# A nanobody against a DUF2853 family protein: reading an interface edit by edit

What are we trying to hold? The target is a DUF2853 family protein from Robiginitomaculaceae, and the chain used here may be one domain of a longer protein.

Target sequence: MAKTREYDADADNATVTKVEKYLGGSLANKDAKYVSCSDETELDTIVKGFMKKKLGVDDKDAALEKVKAVCTTMKPTRMKNRVTFYYLLAKNEGKLGEF

Where does the binder sit? The site is mostly helical. One stretch runs from Lys21 to Ser26, with Asp31 and Ala32 close by; another runs from Thr41 to Lys54, and Arg82 and Tyr86 add to the surface. Gly24, Asn29 and Asp39 lie in loops. The site thus offers exposed backbone, small residues, a few acids and several lysines.

The binder is a nanobody, a single antibody domain that makes contact mainly through three loops, CDR1, CDR2 and CDR3. Both chains are numbered sequentially from their first residue.

Starting nanobody: DVQLVESGGGLVQAGGSLRVSCAASGRTFGIGSMGWFRQAPGKEREFVAAISRSDGSTYYADSVKGRFTISRDSAKNTVYLQMNSLKPEDTAVYYCAADADLGNEISRDPKYYDYWGQGTQVTVSS

Predicted starting complex, target first:
Amino acid sequence: MAKTREYDADADNATVTKVEKYLGGSLANKDAKYVSCSDETELDTIVKGFMKKKLGVDDKDAALEKVKAVCTTMKPTRMKNRVTFYYLLAKNEGKLGEF
Amino acid sequence: DVQLVESGGGLVQAGGSLRVSCAASGRTFGIGSMGWFRQAPGKEREFVAAISRSDGSTYYADSVKGRFTISRDSAKNTVYLQMNSLKPEDTAVYYCAADADLGNEISRDPKYYDYWGQGTQVTVSS
């Protein structure tokens, strides 16, 4: 939660908590807690999963560009928190209300 | 990437029980919900059961509810389907499926799932 406010000062704790609950038990795996922007397979997984299925971005190339934009936003942080990453993706698509 | 391998299929008498397994390997931290589908000869692939990774909720097709139980062993990255009170109409190839979205959603639509196993044959004789 505090890490999300490093990238969105207006982040609402209730909304960040909803993103965290969406991911739920998936975050128990330490490799799933963070996003690796240098890993093309991980970015493609986010594109075909979260971007397409939750956020409704069907165009694969457009979704990848949006995922890479969040990579750039979070560039100062090597260990990119997955809750924060997904929050920013949803914010950029105007879909924070869909949690 | 992610590979799913089913096992445990076979021939069983009506009224009997069978357990099929789905072992996931590769990038298993990227797997969300998992489920079982089945396809009988000449029929569409149909939903059987699913389990959400995020909250552990289970879902069943009406035709198997009360007879089948889906479970997940997170330590082994393995999903099981315990099939009790088997009927000849349960005869099918059983497929394991997995979702690339890490969220809590499941779907009964096979097009929703990103990763598929090769299938395991279950035959229930009368």
């Amino acid at each position: 939660m505090a890490k999300t406010r490093e990238y969105d000062a207006d982040a609402d704790n209730a909304t960040v908590t909803k993103v965290e609950k969406y991911l739920g038990g998936s975050l128990a795996n330490k490799d799933a807690k963070y996003v690796s922007c240098s890993d093309e397979t991980e970015l493609d997984t986010i594109v075909k999963g979260f971007m397409k299925k939750k956020l409704g971005v069907d165009d694969k190339d457009a979704a990848l560009e949006k995922v890479k934009a969040v990579c750039t936003t979070m560039k100062p942080t090597r260990m990119k928190n997955r809750v924060t990453f997904y929050y920013l993706l949803a914010k950029n698509e105007g879909k924070l209300g869909e949690f | 990437d992610v590979q799913l391998v089913e096992s445990g299929g076979g021939l069983v008498q009506a009224g009997g029980s069978l357990r099929v397994s789905c072992a996931a390997s590769g990038r298993t931290f990227g797997i969300g919900s998992m489920g079982w589908f089945r396809q009988a000869p000449g029929k569409e692939r149909e939903f059987v059961a699913a389990i959400s990774r995020s909250d552990g909720s289970t879902y069943y097709a009406d035709s198997v509810k009360g007879r089948f139980t889906i479970s997940r062993d997170s330590a082994k990255n393995t999903v099981y389907l315990q099939m009790n009170s088997l009927k000849p109409e349960d005869t099918a190839v059983y497929y394991c499926a997995a979702d690339a979205d890490l969220g809590n959603e499941i779907s009964r639509d096979p097009k929703y799932y990103d990763y598929w196993g090769q299938g395991t044959q279950v035959t229930v004789s009368s």

Every structure and every effect below is computed; none has been measured in a laboratory. Each mutant is built from the best design so far and compared with it.

## R53W

Arg53 sits in CDR2. What happens when this long, charged side chain becomes a broad aromatic one?

Result: the edit is predicted to be highly damaging, and the starting design remains the best design so far. Arg53 of the binder lies against Ser26 of the target. With Trp53, the model finds no binding arrangement it can trust, so there are no new contacts to read. Tryptophan's bulk may suit this spot poorly, though that is only an inference.

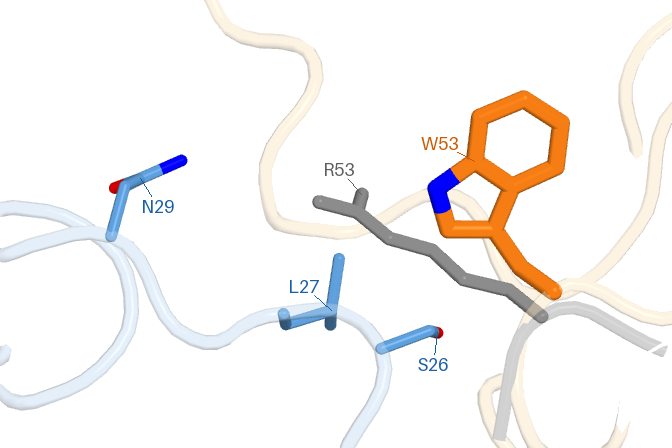
Close-up of R53W, with the old side chain in gray, the new one in orange and target residues Ser26, Leu27 and Asn29 in blue. In every panel, a dashed line is a polar contact in that particular model; the text counts only contacts that most of the models share.

## A100V

Ala100 is in CDR3. Can the loop take a slightly larger hydrophobic residue here?

Result: predicted binding is greatly reduced, and the mutant is set aside. Ala100 rests on the target's Lys48 in the starting model. Once valine replaces it, no reliable placement of the binder emerges. The change is only a modest gain in size, so a likely reading is that room is short at this position.

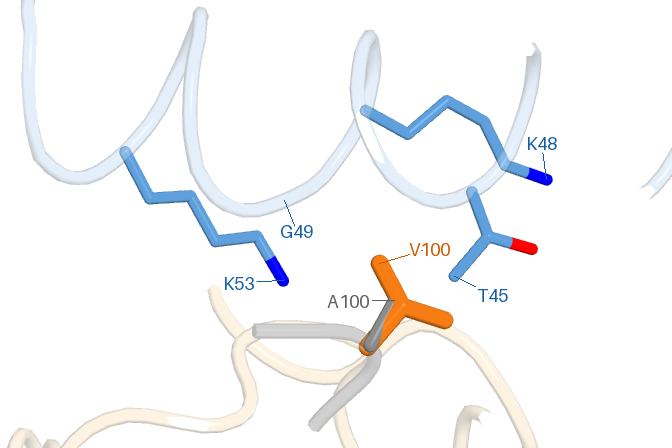
Close-up of A100V, with target residues Thr45, Lys48, Gly49 and Lys53.

## R27L

Arg27 belongs to CDR1. What if its positive charge is swapped for a greasy side chain?

Result: the edit is predicted to destabilize the complex strongly, so Arg27 stays. Arg27 forms a salt bridge with the target's Asp39 and also lies on Thr41. Leucine cannot pair with an acid, and the model loses its confident pose altogether. The missing charge is the probable cause.

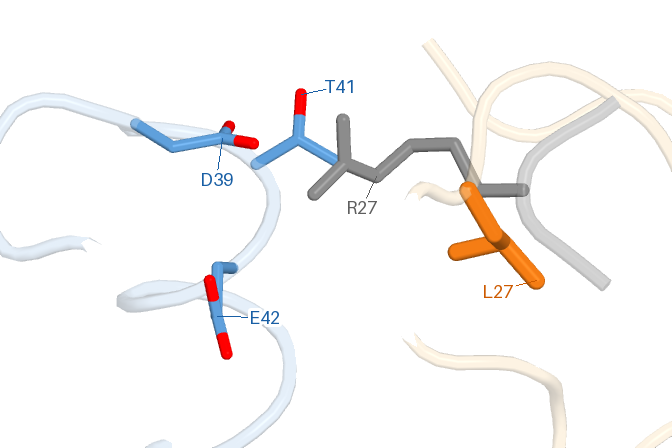
Close-up of R27L, with target residues Asp39, Thr41 and Glu42.

## Y112R

Tyr112 is near the end of CDR3. What does a positive charge do in place of this aromatic ring?

Result: predicted binding is improved by a large margin, and Y112R is carried forward as the best design so far. Both residues use their backbone to hydrogen-bond Lys53 of the target, and both lie against it. Arg112 even brings like charge close to Lys53, which would normally count against it.

Elsewhere, the side chain of binder Ser54 gains hydrogen bonds to the backbone of Lys21 and Leu23 but no longer packs on Gly24, while binder Asn104 now packs on Tyr22. These gains may contribute, but the contacts at position 112 do not explain the improvement.

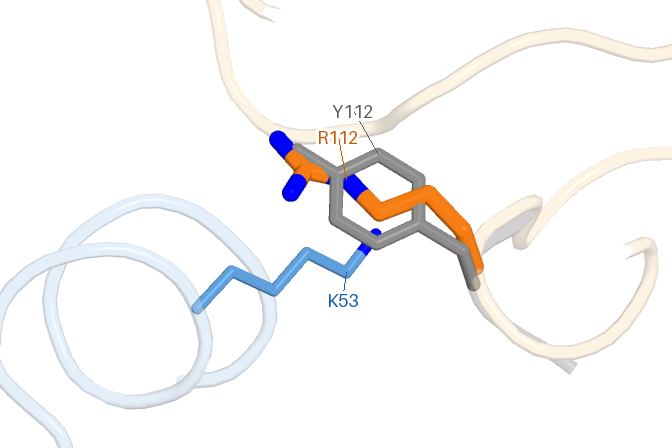
Close-up of Y112R, with target residue Lys53.

## D114N

Asp114 also sits late in CDR3. Does it matter if its negative charge is removed while its shape is nearly kept?

Result: the predicted effect is neutral, with binding essentially unchanged, and the edit is not adopted. Asp114 makes a salt bridge with the target's Lys53; Asn114 replaces it with a hydrogen bond to the same lysine. A polar partner seems to be enough here, perhaps because binder Asp99 also forms a salt bridge with Lys53.

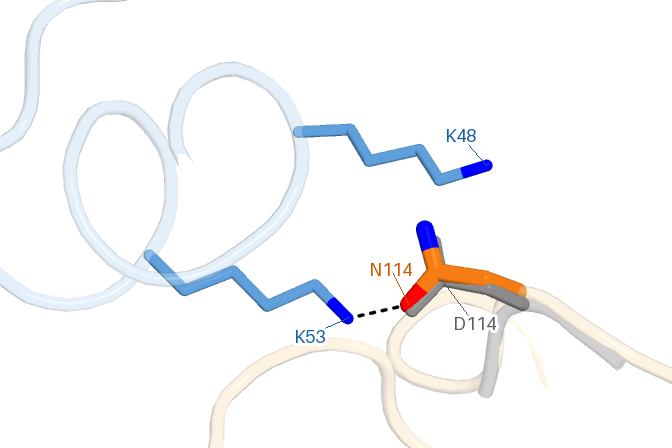
Close-up of D114N, with target residues Lys48 and Lys53.

## R53H

Back to CDR2. Would a smaller, polar ring do better at position 53?

Result: the mutant is predicted to bind far worse, and Arg53 is retained. Yet the local picture looks busy: His53 hydrogen-bonds the backbone of Leu23 and Ser26 and packs on Gly25 and Ser26. The losses lie elsewhere, as binder Ser54 gives up its hydrogen bonds to the backbone of Lys21 and Leu23, and binder Phe29 leaves Asp31 while picking up Glu42 and Arg82. The contacts do not fully account for so large a drop.

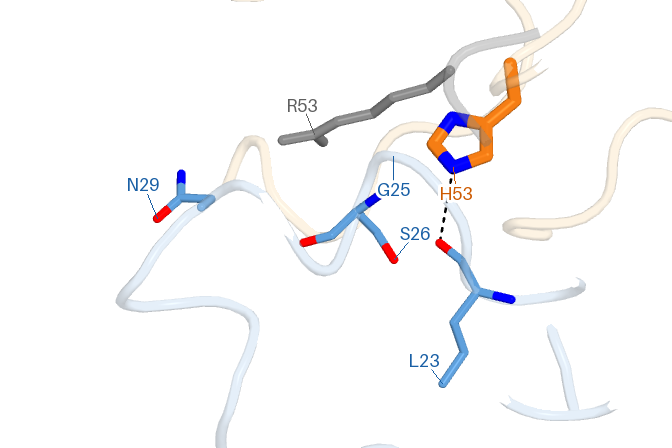
Close-up of R53H, with target residues Leu23, Gly25, Ser26 and Asn29.

## S54E

Ser54 is the next residue in CDR2. Can it be made longer and negatively charged?

Result: the predicted effect is strongly negative, and serine stays. Ser54's side chain hydrogen-bonds the backbone of Lys21, Tyr22 and Leu23, and its own backbone bonds to that of Gly25. Glu54 keeps only a side-chain hydrogen bond to the Gly25 backbone and some packing on Gly24. Binder Arg53 and Leu102 also lose contacts with Ser26. The larger side chain probably fits less well against this stretch of backbone.

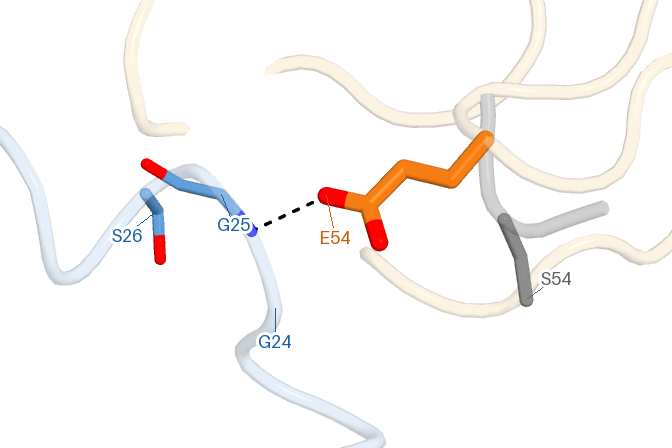
Close-up of S54E, the old binder laid onto the new pose, with target residues Gly24, Gly25 and Ser26.

## S54L

What if position 54 becomes hydrophobic instead?

Result: predicted binding again falls steeply, and the best design so far is unchanged. Leu54 lies on Gly24 but makes none of serine's hydrogen bonds to the target backbone. Binder Arg53 and Leu102 lose their hold on Ser26 as well. A nonpolar side chain cannot satisfy exposed backbone, which is a plausible part of the loss.

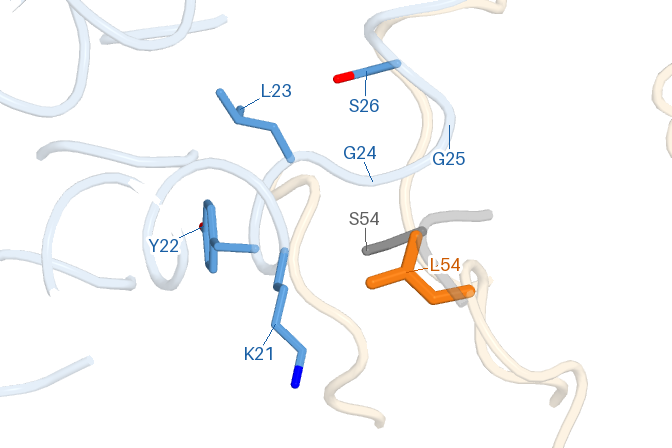
Close-up of S54L, with target residues Lys21, Tyr22, Leu23, Gly24, Gly25 and Ser26.

## E105Y

Glu105 lies in the middle of CDR3. Can an aromatic residue stand in for this acid?

Result: the edit is predicted to be severely damaging and is rejected. In the best design so far, Glu105 forms a salt bridge with the target's Lys54. Tyrosine has no negative charge to offer, and the model no longer commits to a pose. Loss of that charge pairing is the simplest inference.

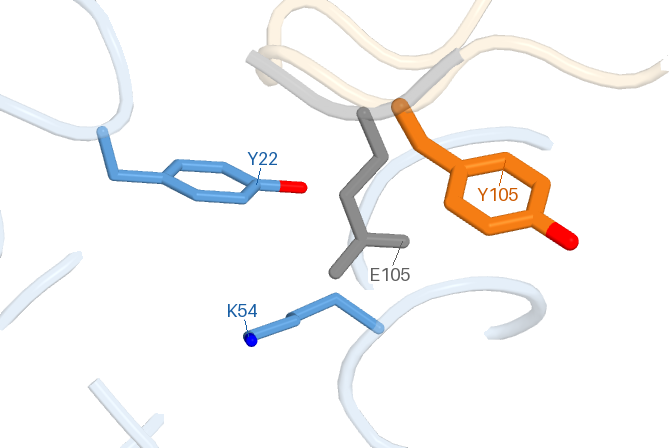
Close-up of E105Y, with target residues Tyr22 and Lys54.

## L102G

Leu102 is another CDR3 residue. How much depends on its side chain?

Result: a great deal, it appears, since the mutant is predicted to be much weaker and leucine is kept. Leu102 packs on Ser26 and Arg82 of the target, and its backbone hydrogen-bonds Ser26. Glycine has no side chain to pack with, and a dependable pose disappears. The lost hydrophobic bulk is the likely reason.

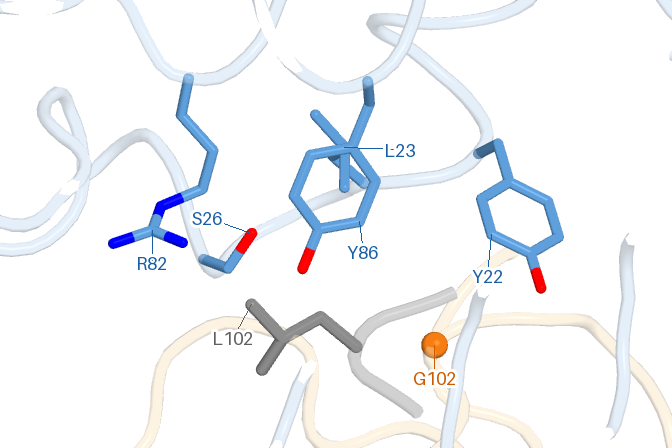
Close-up of L102G, with target residues Tyr22, Leu23, Ser26, Arg82 and Tyr86.

## R112T

Position 112 now holds arginine. Would a short, uncharged residue serve as well?

Result: no, the edit is predicted to destabilize the complex strongly, and Arg112 remains. Arg112 lies along Lys53 and hydrogen-bonds it through its backbone. With Thr112 the model gives no trustworthy interface. Threonine is much smaller, so lost reach may matter here.

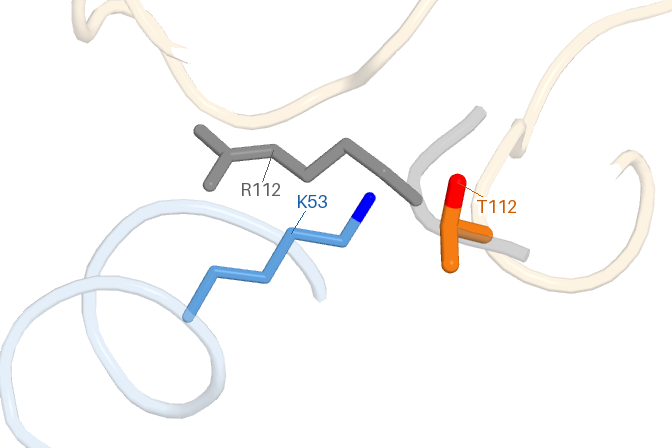
Close-up of R112T, with target residue Lys53.

## N104S

Asn104 sits in CDR3. What does trimming it to a smaller polar residue do?

Result: predicted binding is reduced, clearly though not drastically, and the edit is dropped. Asn104 packs on the target's Tyr22 and shares a backbone-to-backbone hydrogen bond with it. Ser104 is left with only marginal contact. Binder Ser54 also loses its side-chain hydrogen bonds to the backbone of Lys21, Tyr22 and Leu23. The smaller side chain probably covers Tyr22 less well.

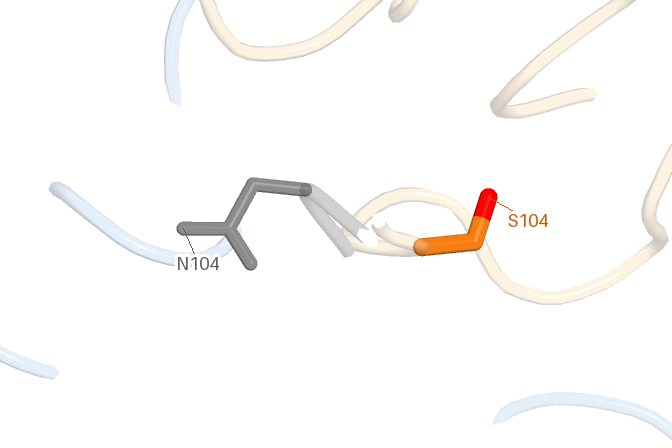
Close-up of N104S, the old binder laid onto the new pose, with no target residue close enough to be drawn.

## R27K

Return to CDR1. If position 27 keeps its positive charge, is lysine as good as arginine?

Result: not according to the model, which predicts weaker binding, so Arg27 stays. Lys27 keeps both the salt bridge with Asp39 and the packing on Thr41, and binder Phe29 even gains contact with Glu42. The listed contacts therefore do not explain the loss. They do suggest that positive charge alone is not all this position needs.

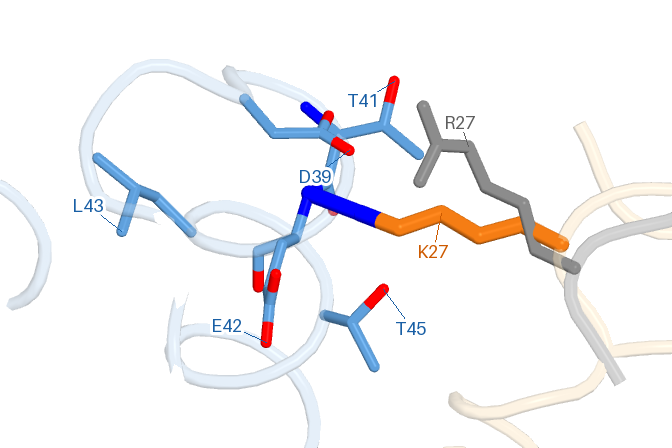
Close-up of R27K, with target residues Asp39, Thr41, Glu42, Leu43 and Thr45.

## S54Y

Could position 54 use a large aromatic residue that still carries a hydroxyl?

Result: the mutant is predicted to be far worse, and Ser54 is kept once more. Tyr54 packs on Gly24 and Gly25 but makes none of serine's hydrogen bonds. In CDR3, Leu102 loses its backbone hydrogen bond to Ser26 and its packing on Arg82, and Asn104 loses its backbone bond with Tyr22. Size is the likely problem, since the hydroxyl does not rescue binding.

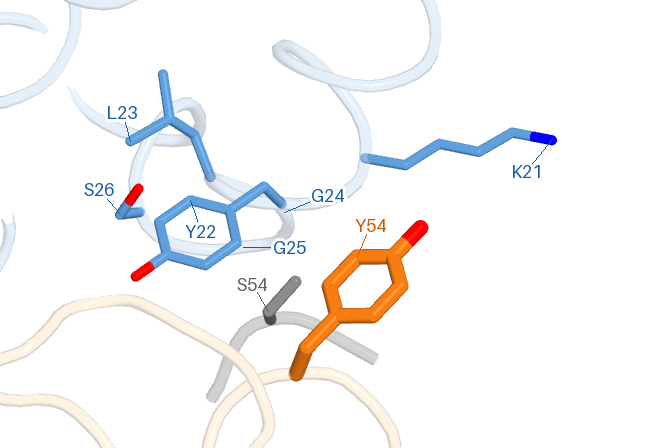
Close-up of S54Y, with target residues Lys21, Tyr22, Leu23, Gly24, Gly25 and Ser26.

## D101G

Asp101 is in CDR3. What if its side chain is removed entirely?

Result: the predicted effect is strongly negative, and aspartate stays. Asp101 hydrogen-bonds the target's Tyr22 and packs on Gly49. Gly101 keeps only faint contact with Gly49 and Lys53, and the whole binder shifts on the target. Ser54 also loses its hydrogen bonds to the backbone of Lys21 and Tyr22. Losing a polar anchor is a reasonable inference.

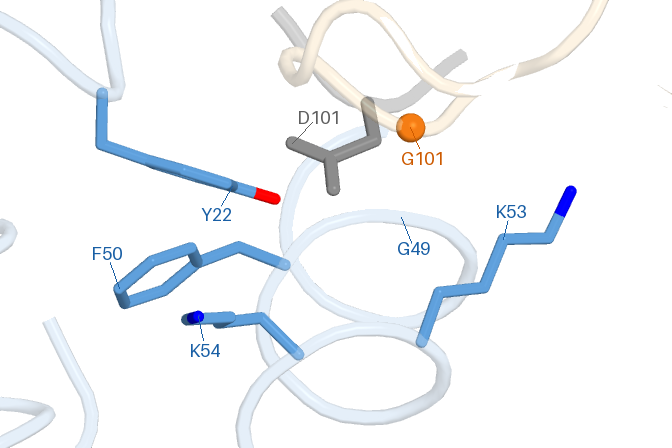
Close-up of D101G, with target residues Tyr22, Gly49, Phe50, Lys53 and Lys54.

## N104P

What does proline do at position 104?

Result: predicted binding is improved, and N104P joins Y112R in the best design so far. Pro104 still packs on the target's Tyr22 but gives up the backbone hydrogen bond. Binder Ser54 loses its bonds to the backbone of Lys21 and Leu23, and Glu105 loses its salt bridge with Lys54. The one listed gain is binder Asp114 packing on Lys48. Retained packing on Tyr22 may help, but the contacts leave most of the gain unexplained.

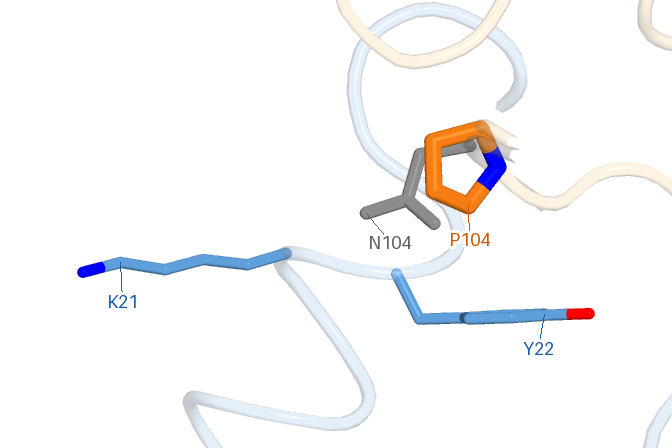
Close-up of N104P, with target residues Lys21 and Tyr22.

## A100H

Can position 100 take a polar ring?

Result: the edit is predicted to be highly damaging, and alanine stays. His100 packs on both Thr45 and Lys48, which is more than alanine manages. Around it, though, Asp101 leaves Gly49, Asp114 leaves Lys48, and Tyr115 loses its hydrogen bond to Lys48. The larger side chain may crowd its neighbors in the loop.

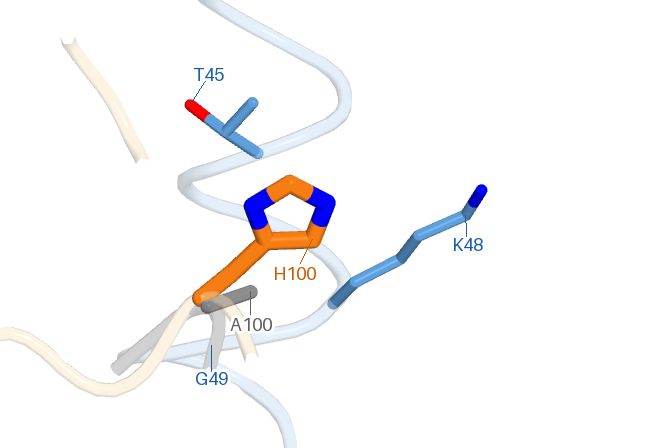
Close-up of A100H, with target residues Thr45, Lys48 and Gly49.

## R112Q

If like charge near Lys53 is a burden, does a neutral, fairly long side chain at position 112 relieve it?

Result: it does not, as predicted binding is reduced and Arg112 is kept. Gln112 preserves the backbone hydrogen bond to Lys53 but loses the packing against it. Its shorter side chain may cover that lysine less well.

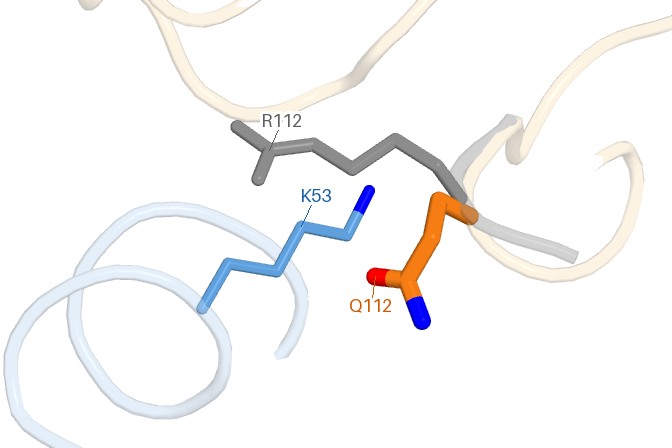
Close-up of R112Q, with target residue Lys53.

## G30Y

Gly30 is in CDR1. Can a large aromatic side chain add useful surface here?

Result: the mutant is predicted to bind less well, and glycine stays. Gly30 has only slight contact with Thr45. Tyr30 hydrogen-bonds Asp39 and the backbone of Glu42, and packs on Thr41, Glu42 and Thr45. The contacts increase while the prediction worsens, so they do not explain this result.

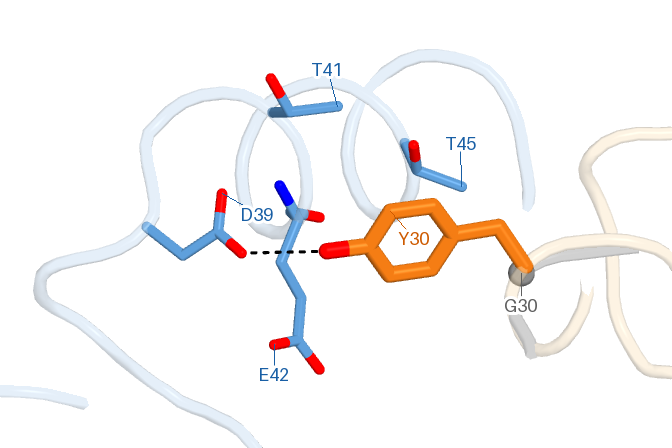
Close-up of G30Y, with target residues Asp39, Thr41, Glu42 and Thr45.

## The design that remains

The overall best is the starting nanobody with Y112R + N104P, predicted to bind far better than the start.

Final nanobody: DVQLVESGGGLVQAGGSLRVSCAASGRTFGIGSMGWFRQAPGKEREFVAAISRSDGSTYYADSVKGRFTISRDSAKNTVYLQMNSLKPEDTAVYYCAADADLGPEISRDPKRYDYWGQGTQVTVSS

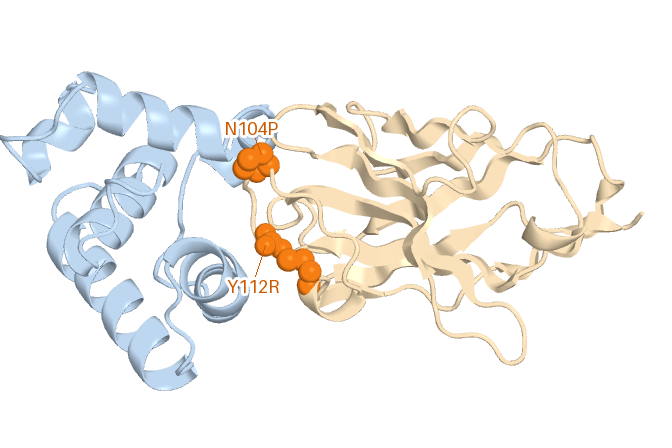
The whole final complex, with the target in pale blue, the binder in pale orange and the side chains that differ from the start as orange spheres.

## What this target wants from a binder

Which positions carry the interface? In CDR1, the predictions favor arginine at 27, facing Asp39; lysine keeps the contacts but ranks lower, and leucine fares far worse. Gly30 is best left small, since tyrosine's extra contacts bring no predicted benefit.

In CDR2, position 54 wants a small polar side chain against the backbone around Tyr22; acidic, greasy and aromatic replacements all fail by a wide margin. Arg53 is favored over both rings tried, for reasons the contacts leave open.

In CDR3, Ala100 should stay small, Leu102 should keep its hydrophobic bulk against Ser26 and Arg82, and Asp101 should keep its polar link to Tyr22. Position 104 favors proline over asparagine, and asparagine over serine. Position 112 favors arginine over tyrosine, glutamine and threonine, despite the nearby Lys53.

How much negative charge do the target's lysines need? Asp114 can become asparagine at no predicted cost. Glu105 tolerates tyrosine badly, but that test precedes N104P, after which its salt bridge with Lys54 is absent, so its present role is uncertain. Asp99 and Tyr115 touch Lys53 and Lys48 but are never varied.

What should a designer avoid? The predictions warn against bulk at positions 54 and 100, and against stripping the side chains from 101 and 102. They also advise against counting contacts as proof: R53H, A100H and G30Y all gain local contacts and still rank lower.